Mutating a nanobody against a Biomphalaria C-type lectin domain

The target is a C-type lectin domain-containing protein from the snail Biomphalaria.

Target sequence: MKMLLFLLPLTLSVVESSILDTTQLDRISFGSKTYLISKILVDNFQAAQQFCNNFGAYVAEVDTEGEFQFLQAFQRFYPELQNLYISGSDAASENTWVHQRTGAEVGFLRWTTGQPSNTWGNENCLELTLADASGMNDMKCVYPERPIRILCEKDASSNF

The site centres on a helix carrying Phe70, Ala73, Phe74, Arg76 and Phe77, flanked by a strand running from Arg27 to Phe30 and a loop bearing Leu130, Ala133 and Ser134. Our binder is a nanobody, and both chains are numbered sequentially, without an antibody scheme.

Starting nanobody: EVQLVESGGGLVQPGGSLRLSCAASGFSLSSSDNAWYRQAPGKGRELVAGITLNGPTLYADSVKGRFTISRDNAKNTLYLQMNSLRPEDTAVYYCAAIRLLSGNPADYITYWGQGTLVTVSS

Computed backbone of the complex, before any changes:
Amino acid sequence: MKMLLFLLPLTLSVVESSILDTTQLDRISFGSKTYLISKILVDNFQAAQQFCNNFGAYVAEVDTEGEFQFLQAFQRFYPELQNLYISGSDAASENTWVHQRTGAEVGFLRWTTGQPSNTWGNENCLELTLADASGMNDMKCVYPERPIRILCEKDASSNF
Amino acid sequence: EVQLVESGGGLVQPGGSLRLSCAASGFSLSSSDNAWYRQAPGKGRELVAGITLNGPTLYADSVKGRFTISRDNAKNTLYLQMNSLRPEDTAVYYCAAIRLLSGNPADYITYWGQGTLVTVSS
């Protein structure tokens, strides 16, 4: 009986000792939601989601007109936040937007003028922008030339 | 001429309270989003509290439950009530008004006051 003992290399990932470094974000609240805003820039949606998940949160899912208007006002309070990753992808089916976390259809969309463009079929993520016209814009899910900040959310009943 | 003039800063003991005021002239605060920002020595300016045109307020997590923003439209004045003050609250505090210039929400201008110093001495 040949039993090959396969020694898997146990790499103990020392979680980098930046235990939840709250100096990397600001916090605000609206309704039942708490928002976290990164001080770091990321160049892809997966990194954005990972950042939010490290704080027990997820990339913000803009659900209502009232929430959208509040966030647009917030972007005016905080001018470096003119462009933020938000939840939404049509990668699986063009023009069918779903939240990446849940697979649920995005129920609220407010496009900037002339959007979604998707000119070359590679703008399959969403950003919340206040640069030219207010609203949502489709953008590349990986965009090294244009890193932006992250808007995370968590229900107010949840602790960070 | 649009002006924002802060007052009420000063030296206070930890655990103490101060009320900042920001008197606006040349426009109506009720027609703008309004905020308090602060800047500690050697740091960037950060949002402390905001009140939107439509009424909703927001607070930085570091001041939530201790600070209250309010607006008196009859006096055209923005307030920041600061309770349970801590040494890390030491900063120059700035009043800001964010006015929409058109029906386009991205078309706005921000007016700033000159600042008022708050020192929380341990």
């Amino acid at each position: 009986m040949k039993m090959l003992l396969f020694l898997l290399p146990l790499t103990l990932s020392v979680v980098e000792s930046s235990i939840l470094d709250t100096t990397q974000l600001d916090r605000i609240s609206f309704g039942s939601k708490t928002y976290l805003i990164s001080k770091i820039l990321v160049d892809n949606f997966q990194a954005a989601q990972q950042f939010c998940n490290n704080f027990g949160a997820y990339v913000a899912e803009v659900d209502t007109e009232g929430e959208f208007q509040f966030l647009q006002a917030f972007q005016r309070f905080y001018p470096e936040l003119q462009n933020l990753y938000i939840s939404g992808s049509d990668a699986a089916s063009e023009n069918t937007w779903v939240h990446q976390r849940t697979g649920a259809e995005v129920g609220f969309l407010r496009w900037t003028t002339g959007q979604p463009s998707n000119t070359w079929g590679n703008e399959n993520c969403l950003e919340l922008t206040l640069a030219d016209a207010s609203g949502m814009n489709d953008m590349k899910c990986v965009y090294p030339e244009r890193p932006i900040r992250i808007l995370c959310e968590k229900d107010a009943s949840s602790n960070f | 001429e649009v002006q924002l003039v802060e007052s009420g800063g000063g030296l206070v003991q930890p655990g103490g309270s101060l009320r900042l005021s920001c008197a606006a002239s040349g426009f109506s605060l009720s027609s703008s989003d309004n905020a308090w920002y602060r800047q500690a020595p050697g740091k960037g300016r950060e949002l402390v509290a905001g009140i939107t045109l439509n009424g909703p307020t927001l607070y930085a997590d570091s001041v939530k439950g201790r600070f209250t923003i309010s607006r008196d439209n009859a006096k055209n004045t923005l307030y920041l009530q600061m309770n349970s003050l801590r040494p890390e609250d030491t900063a120059v505090y700035y009043c800001a008004a964010i006015r929409l210039l058109s029906g386009n929400p991205a078309d706005y201008i921000t007016y700033w006051g000159q600042g008022t110093l708050v020192t929380v001495s341990s």

Every structure and binding outcome here is a computed prediction, not an experimental measurement. Each mutant is made from, and compared with, the parent sequence, meaning the best design up to that point.

1. The first mutant combines L53R and P56L in CDR2. Leu53 has no stable partner, while Pro56 rests on target Phe30. Against the parent sequence, it roughly ties on predicted affinity and is not kept. Leu56 still meets Phe30, and Arg53 lands near the like charge of target Arg76.

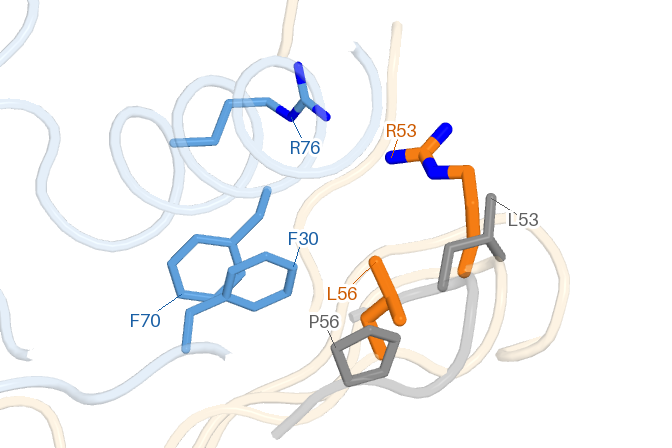
P56L and L53R near target Phe30, Phe70 and Arg76, with old side chains gray, new ones orange and target residues blue. The close-ups each come from a single predicted structure, whose polar contacts are dashed; the discussion ignores those that don't recur across predictions.

2. S31T changes a CDR1 residue outside the interface, and L58F a CDR2 leucine lying against target Ile28, Phe70 and Phe77. Following these mutations, predicted binding is enhanced, and this becomes the parent sequence. Phe58 keeps those partners and adds target Phe74, while Thr31 stays uninvolved. The larger ring probably fills this hydrophobic patch better, though the pair alone cannot establish that.

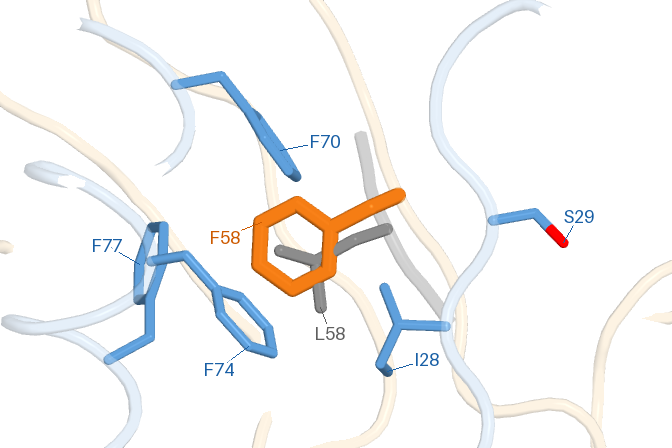
L58F among target Ile28, Phe70, Phe74 and Phe77.

3. Y108R replaces a CDR3 tyrosine that leans on target Arg76. If tested, this mutant should come out far behind the parent sequence. Arg108 still touches Arg76 and hydrogen bonds to its backbone, but binder Pro105 loses its backbone hydrogen bond to Arg76, and binder Ala106 leaves target Leu130. A second positive charge is probably a poor substitute for a ring beside arginine.

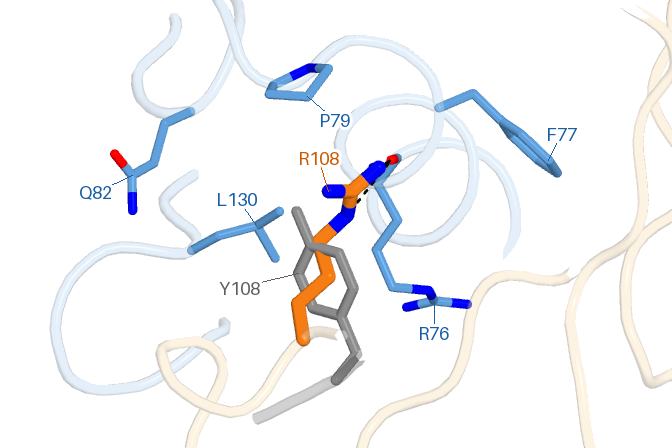
Y108R with target Arg76, Phe77 and Leu130.

4. S28T, L53R and G103D alter a residue in each CDR, none in steady contact with the target. Under these mutations, the interface is expected to become neither appreciably stronger nor weaker, so the parent sequence stands. Thr28 and Asp103 find no partners, and Arg53 again approaches target Arg76 without evident net cost.

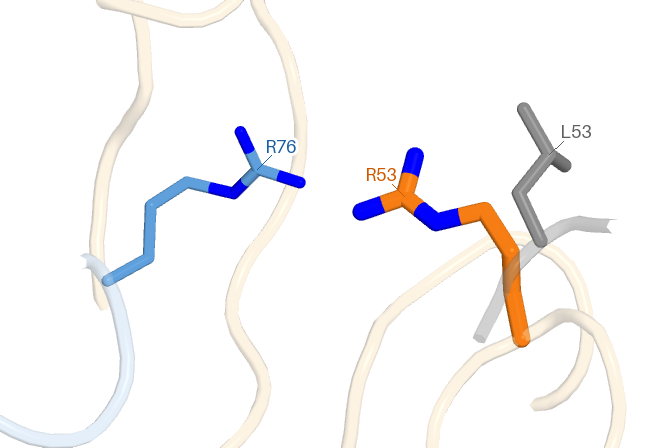
L53R beside target Arg76.

5. This mutant carries D33Y, A35I and Y108W. Asp33 forms a salt bridge with target Arg76 and, like Ala35, touches target Phe77; Tyr108 lies against Arg76. Against the parent sequence, it loses heavily on predicted affinity. The nanobody shifts, putting Tyr33 and Trp108 against target Gln69 and Ala73. Ile35 still meets Phe77, but binder Phe58 leaves target Phe74 and Phe77. Added bulk or the lost salt bridge may displace it, but no single mutation can be blamed.

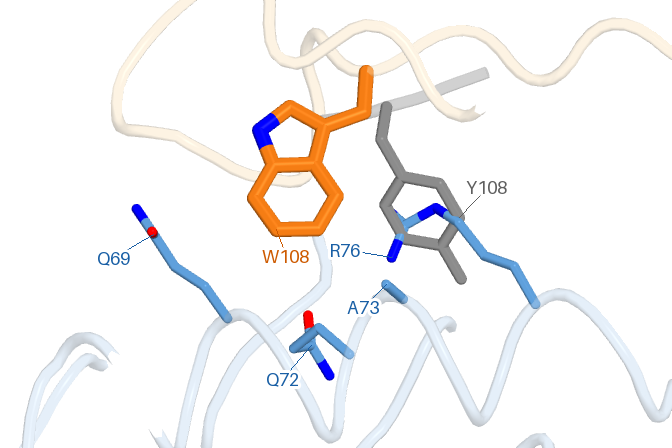
Y108W with target Gln69, Gln72, Ala73 and Arg76, the old binder overlaid on the new pose.

6. Y59V shortens a CDR2 residue that only grazes target Arg27, Ile28 and Ser29. Following the mutation, modelled binding is essentially unaltered, and we keep tyrosine. Val59 just brushes Arg27, suggesting that the ring contributes little in this pose.

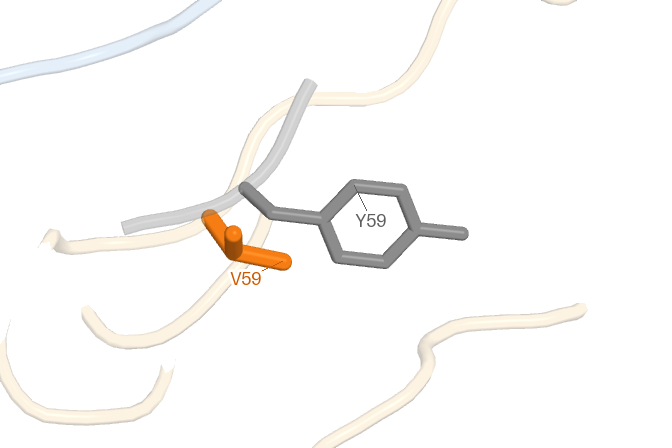
Y59V, with no target residue near enough to draw.

7. A35Y, P105Y and Y108W come together. Ala35 touches target Phe77, Pro105 meets target Ser134 and makes a backbone hydrogen bond to target Arg76, and Tyr108 rests on that arginine. In a test, this mutant should come out ahead, and it becomes the parent sequence. Tyr35 contacts target Ala73 and Phe77 and hydrogen bonds to the Ala73 backbone. Tyr105 makes a backbone hydrogen bond to Ser134, and Trp108 spans target Arg76 and Leu130. Any of these could explain the gain.

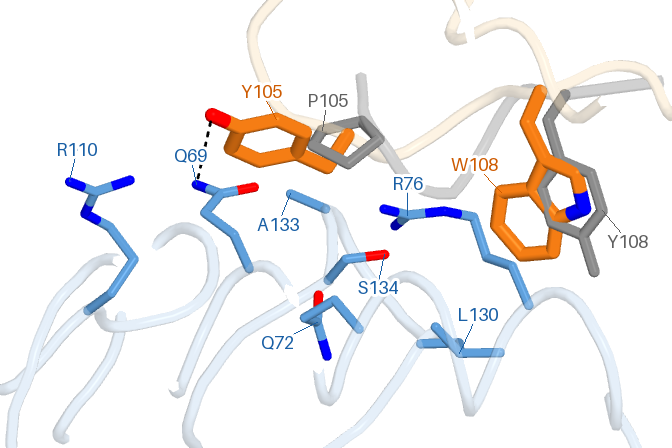
P105Y and Y108W with target Arg76, Leu130, Ala133 and Ser134.

8. W108Y restores tyrosine where tryptophan bridges target Arg76 and Leu130. Under this reversion, the interface is predicted to weaken. Tyr108 reaches only Arg76, and binder Tyr105 loses its hydrogen bond to target Ser134. Tryptophan therefore contributes in this background and stays, probably because the broad indole covers both arginine and leucine.

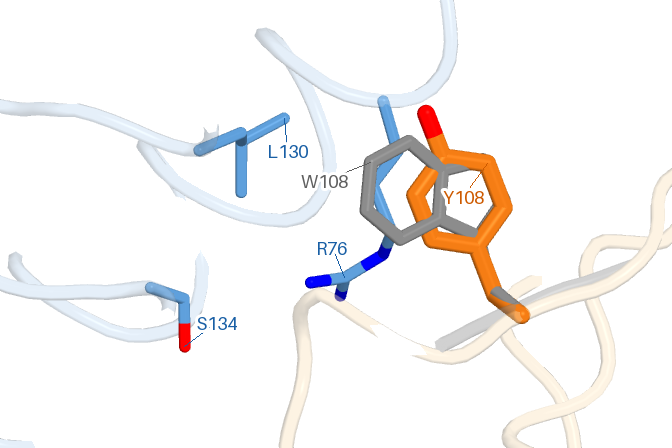
W108Y beside target Arg76, Leu130 and Ser134.

9. F58W enlarges the ring now seated against target Ile28, Phe30 and Phe70, while Y105F removes the hydroxyl from the residue at target Ser134. Against the parent sequence, the mutant loses badly on computed affinity. It cannot be placed reliably, so there are no new contacts to interpret. The indole may be too large at position 58, but the two effects are not separated.

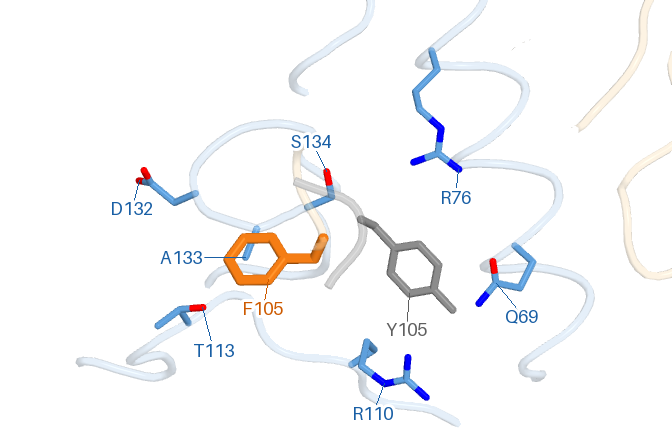
Y105F overlaid on the earlier pose, near target Arg76, Ala133 and Ser134.

10. F58T puts a small polar residue in place of the ring at target Ile28, Phe30 and Phe70, and L100Y replaces a CDR3 leucine touching target Arg76. Following these mutations, predicted binding is sharply reduced. No dependable binding arrangement emerges. Lost hydrophobic burial at position 58 is plausible, as is crowding at position 100.

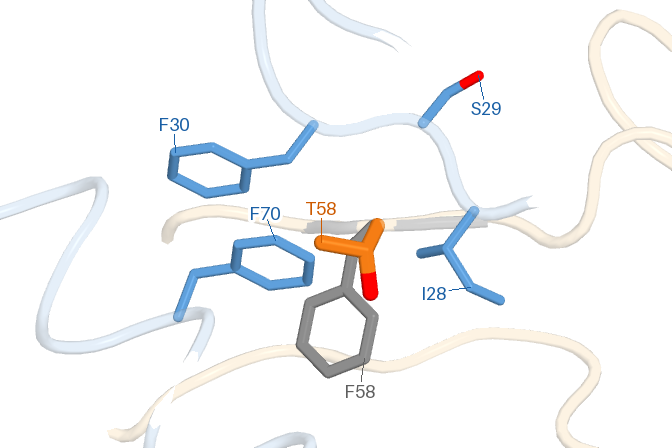
F58T overlaid on the earlier pose, with target Ile28, Phe30 and Phe70.

11. F58L alone returns the starting leucine to the spot where phenylalanine meets target Ile28, Phe30 and Phe70. If tested, it should fall far behind the parent sequence. Its position on the target becomes uncertain, which singles out Phe58 as important. Leucine was compatible with the starting interface, so the remodelled one seems to depend more on the ring.

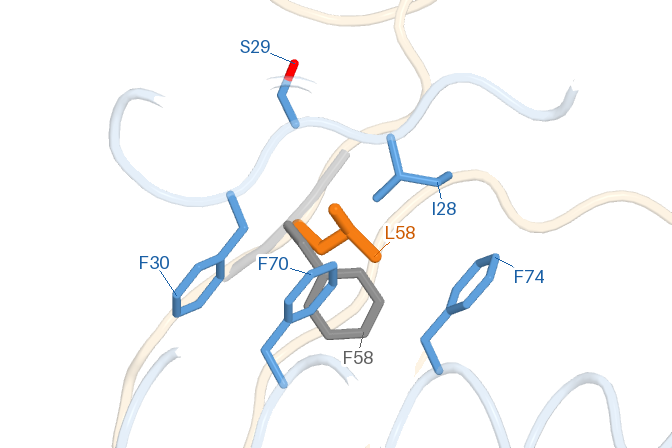
F58L overlaid on the earlier pose, with target Ile28, Phe30, Phe70 and Phe74.

12. Y105P reverts the residue that touches target Ser134 and bonds to it through the backbone. Under this mutation, the modelled interface is about as strong as before, and Tyr105 stays. Pro105 only skims target Leu130, while binder Asn54 and Lys64 pick up target Gln69 and Gly31, respectively. Either the Ser134 contact is worth little or these compensate.

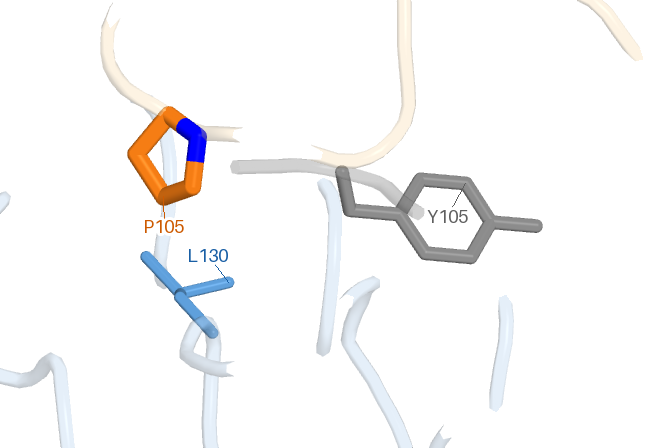
Y105P near target Leu130, the old binder overlaid on the new pose.

13. F58L, Y105P and W108Y together revert the residues facing the target's Phe70 patch, Ser134, and Arg76 with Leu130, respectively. Against the parent sequence, this mutant loses by a wide margin on predicted affinity. It has no trustworthy pose, although it differs from the start only by S31T and A35Y. Tyr35 may therefore need the support of the other rings, particularly Phe58.

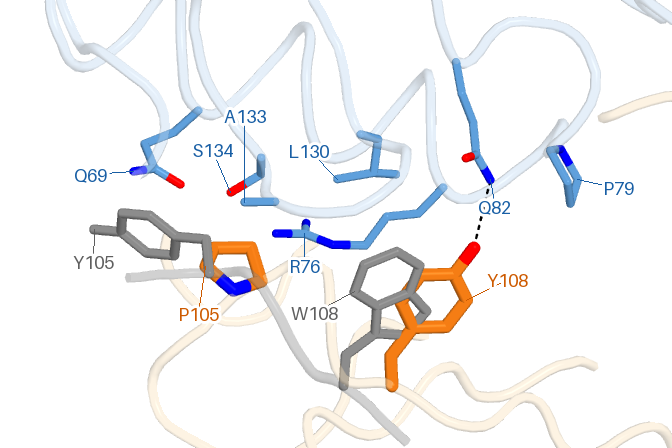
Y105P and W108Y with target Arg76, Leu130 and Ser134.

14. L53R now comes alone, at a leucine without a lasting target contact. Following the mutation, predicted binding is practically unchanged, and the parent sequence is retained. Arg53 finds no steady partner either. Binder Asp33 loses its salt bridge to target Arg76 while binder Tyr105 gains a backbone hydrogen bond there, so that bridge appears dispensable.

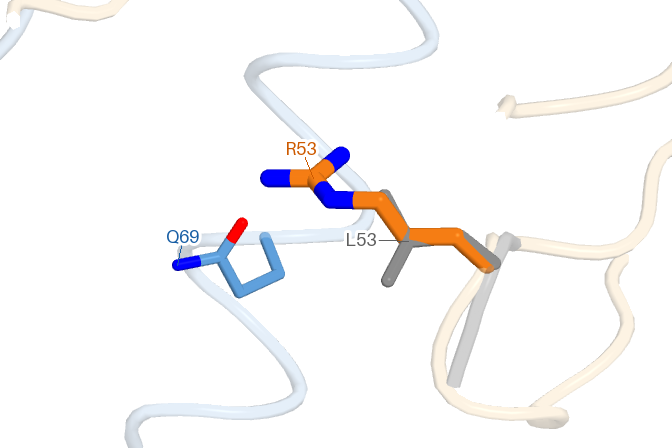
L53R near target Gln69.

15. Y35V removes the ring on target Ala73 and Phe77, and W108E the ring on target Arg76 and Leu130. Put to a test, this mutant should trail the parent sequence by a long way. No reliable complex is predicted. Glutamate could in principle pair with Arg76, but charge apparently cannot make up for losing both aromatic surfaces.

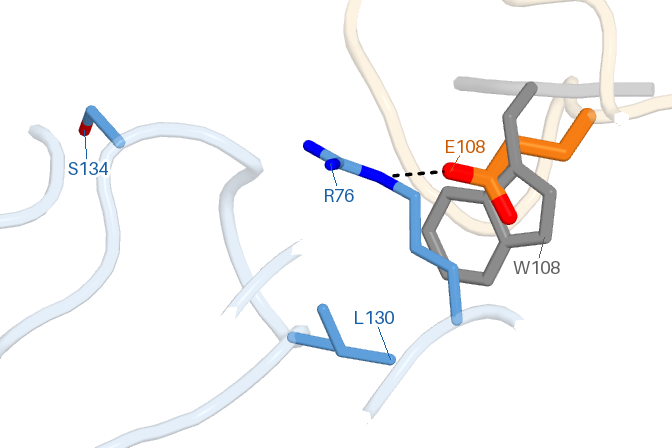
W108E with target Arg76, Leu130 and Ser134.

16. P56L alone replaces the proline resting on target Phe30. Under this mutation, the interface is predicted to strengthen, giving a new parent sequence. Leu56 keeps Phe30 and reaches target Gly66, where the absence of a side chain probably leaves room for it. The same mutation only tied in the first mutant, so either its benefit depends on the intervening changes or L53R masked it there.

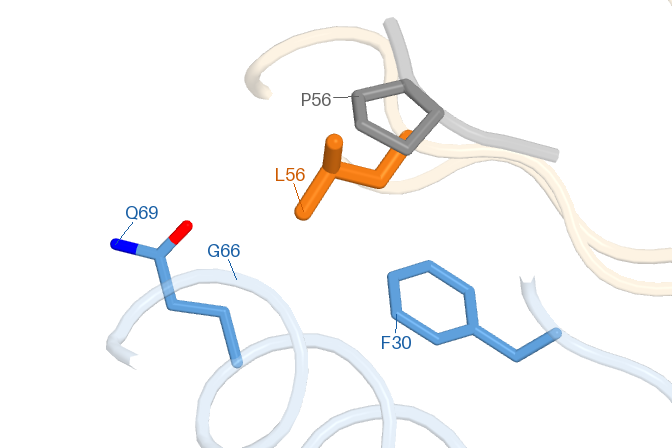
P56L with target Phe30, Gly66 and Gln69.

17. D33Y is paired with Y59V. Asp33 now touches target Ala73, and Tyr59 shares a main-chain hydrogen bond with target Ser29. Against the parent sequence, the mutant loses severely on predicted affinity and is dropped. Its placement is too uncertain to read contacts. Suspicion falls on Tyr33, also present in the fifth mutant, but Y59V was tolerated before position 59 bonded to the strand and may matter now.

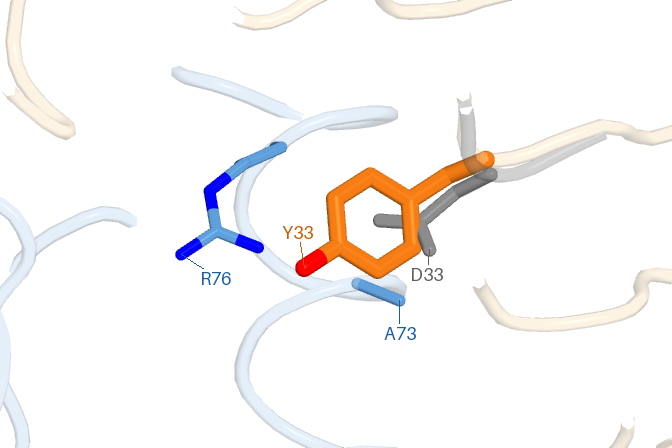
D33Y overlaid on the earlier pose, beside target Ala73 and Arg76.

The best design is mutant 16, which carries S31T, A35Y, P56L, L58F, P105Y and Y108W and is predicted to bind far better than the starting nanobody.

Final sequence: EVQLVESGGGLVQPGGSLRLSCAASGFSLSTSDNYWYRQAPGKGRELVAGITLNGLTFYADSVKGRFTISRDNAKNTLYLQMNSLRPEDTAVYYCAAIRLLSGNYADWITYWGQGTLVTVSS

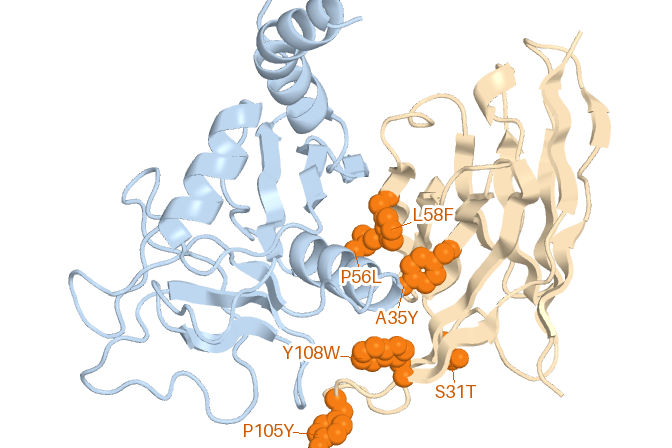
The final complex, with the target pale blue, the binder pale orange and side chains that differ from the start as orange spheres.

The predictions favor a binder that covers this largely hydrophobic site with well-fitted rings and aliphatic side chains. Single mutations support phenylalanine at binder position 58, against target Ile28, Phe30 and Phe70; tryptophan at 108, across target Arg76 and Leu130; and, in that setting, leucine at 56, against target Phe30 and Gly66. Binder Tyr35 offers both packing and a hydrogen bond at target Ala73, though its contribution is never isolated.

Around these, the modelled interface uses the binder's framework residues Tyr37, Leu47 and Trp112 to surround target Phe77, while binder Tyr59 and Asp61 pair with the target strand through their backbones. Binder position 53 accepts leucine or arginine, and 105 tyrosine or proline, with little predicted difference.

The predictions argue against shrinking Phe58 or Trp108, and against arginine at 108. Tryptophan or threonine at 58, tyrosine at 33, valine at 35 and glutamate at 108 also look risky, although each appears only alongside other mutations. Even at the target's charged Arg76, the favored partner is a broad aromatic surface.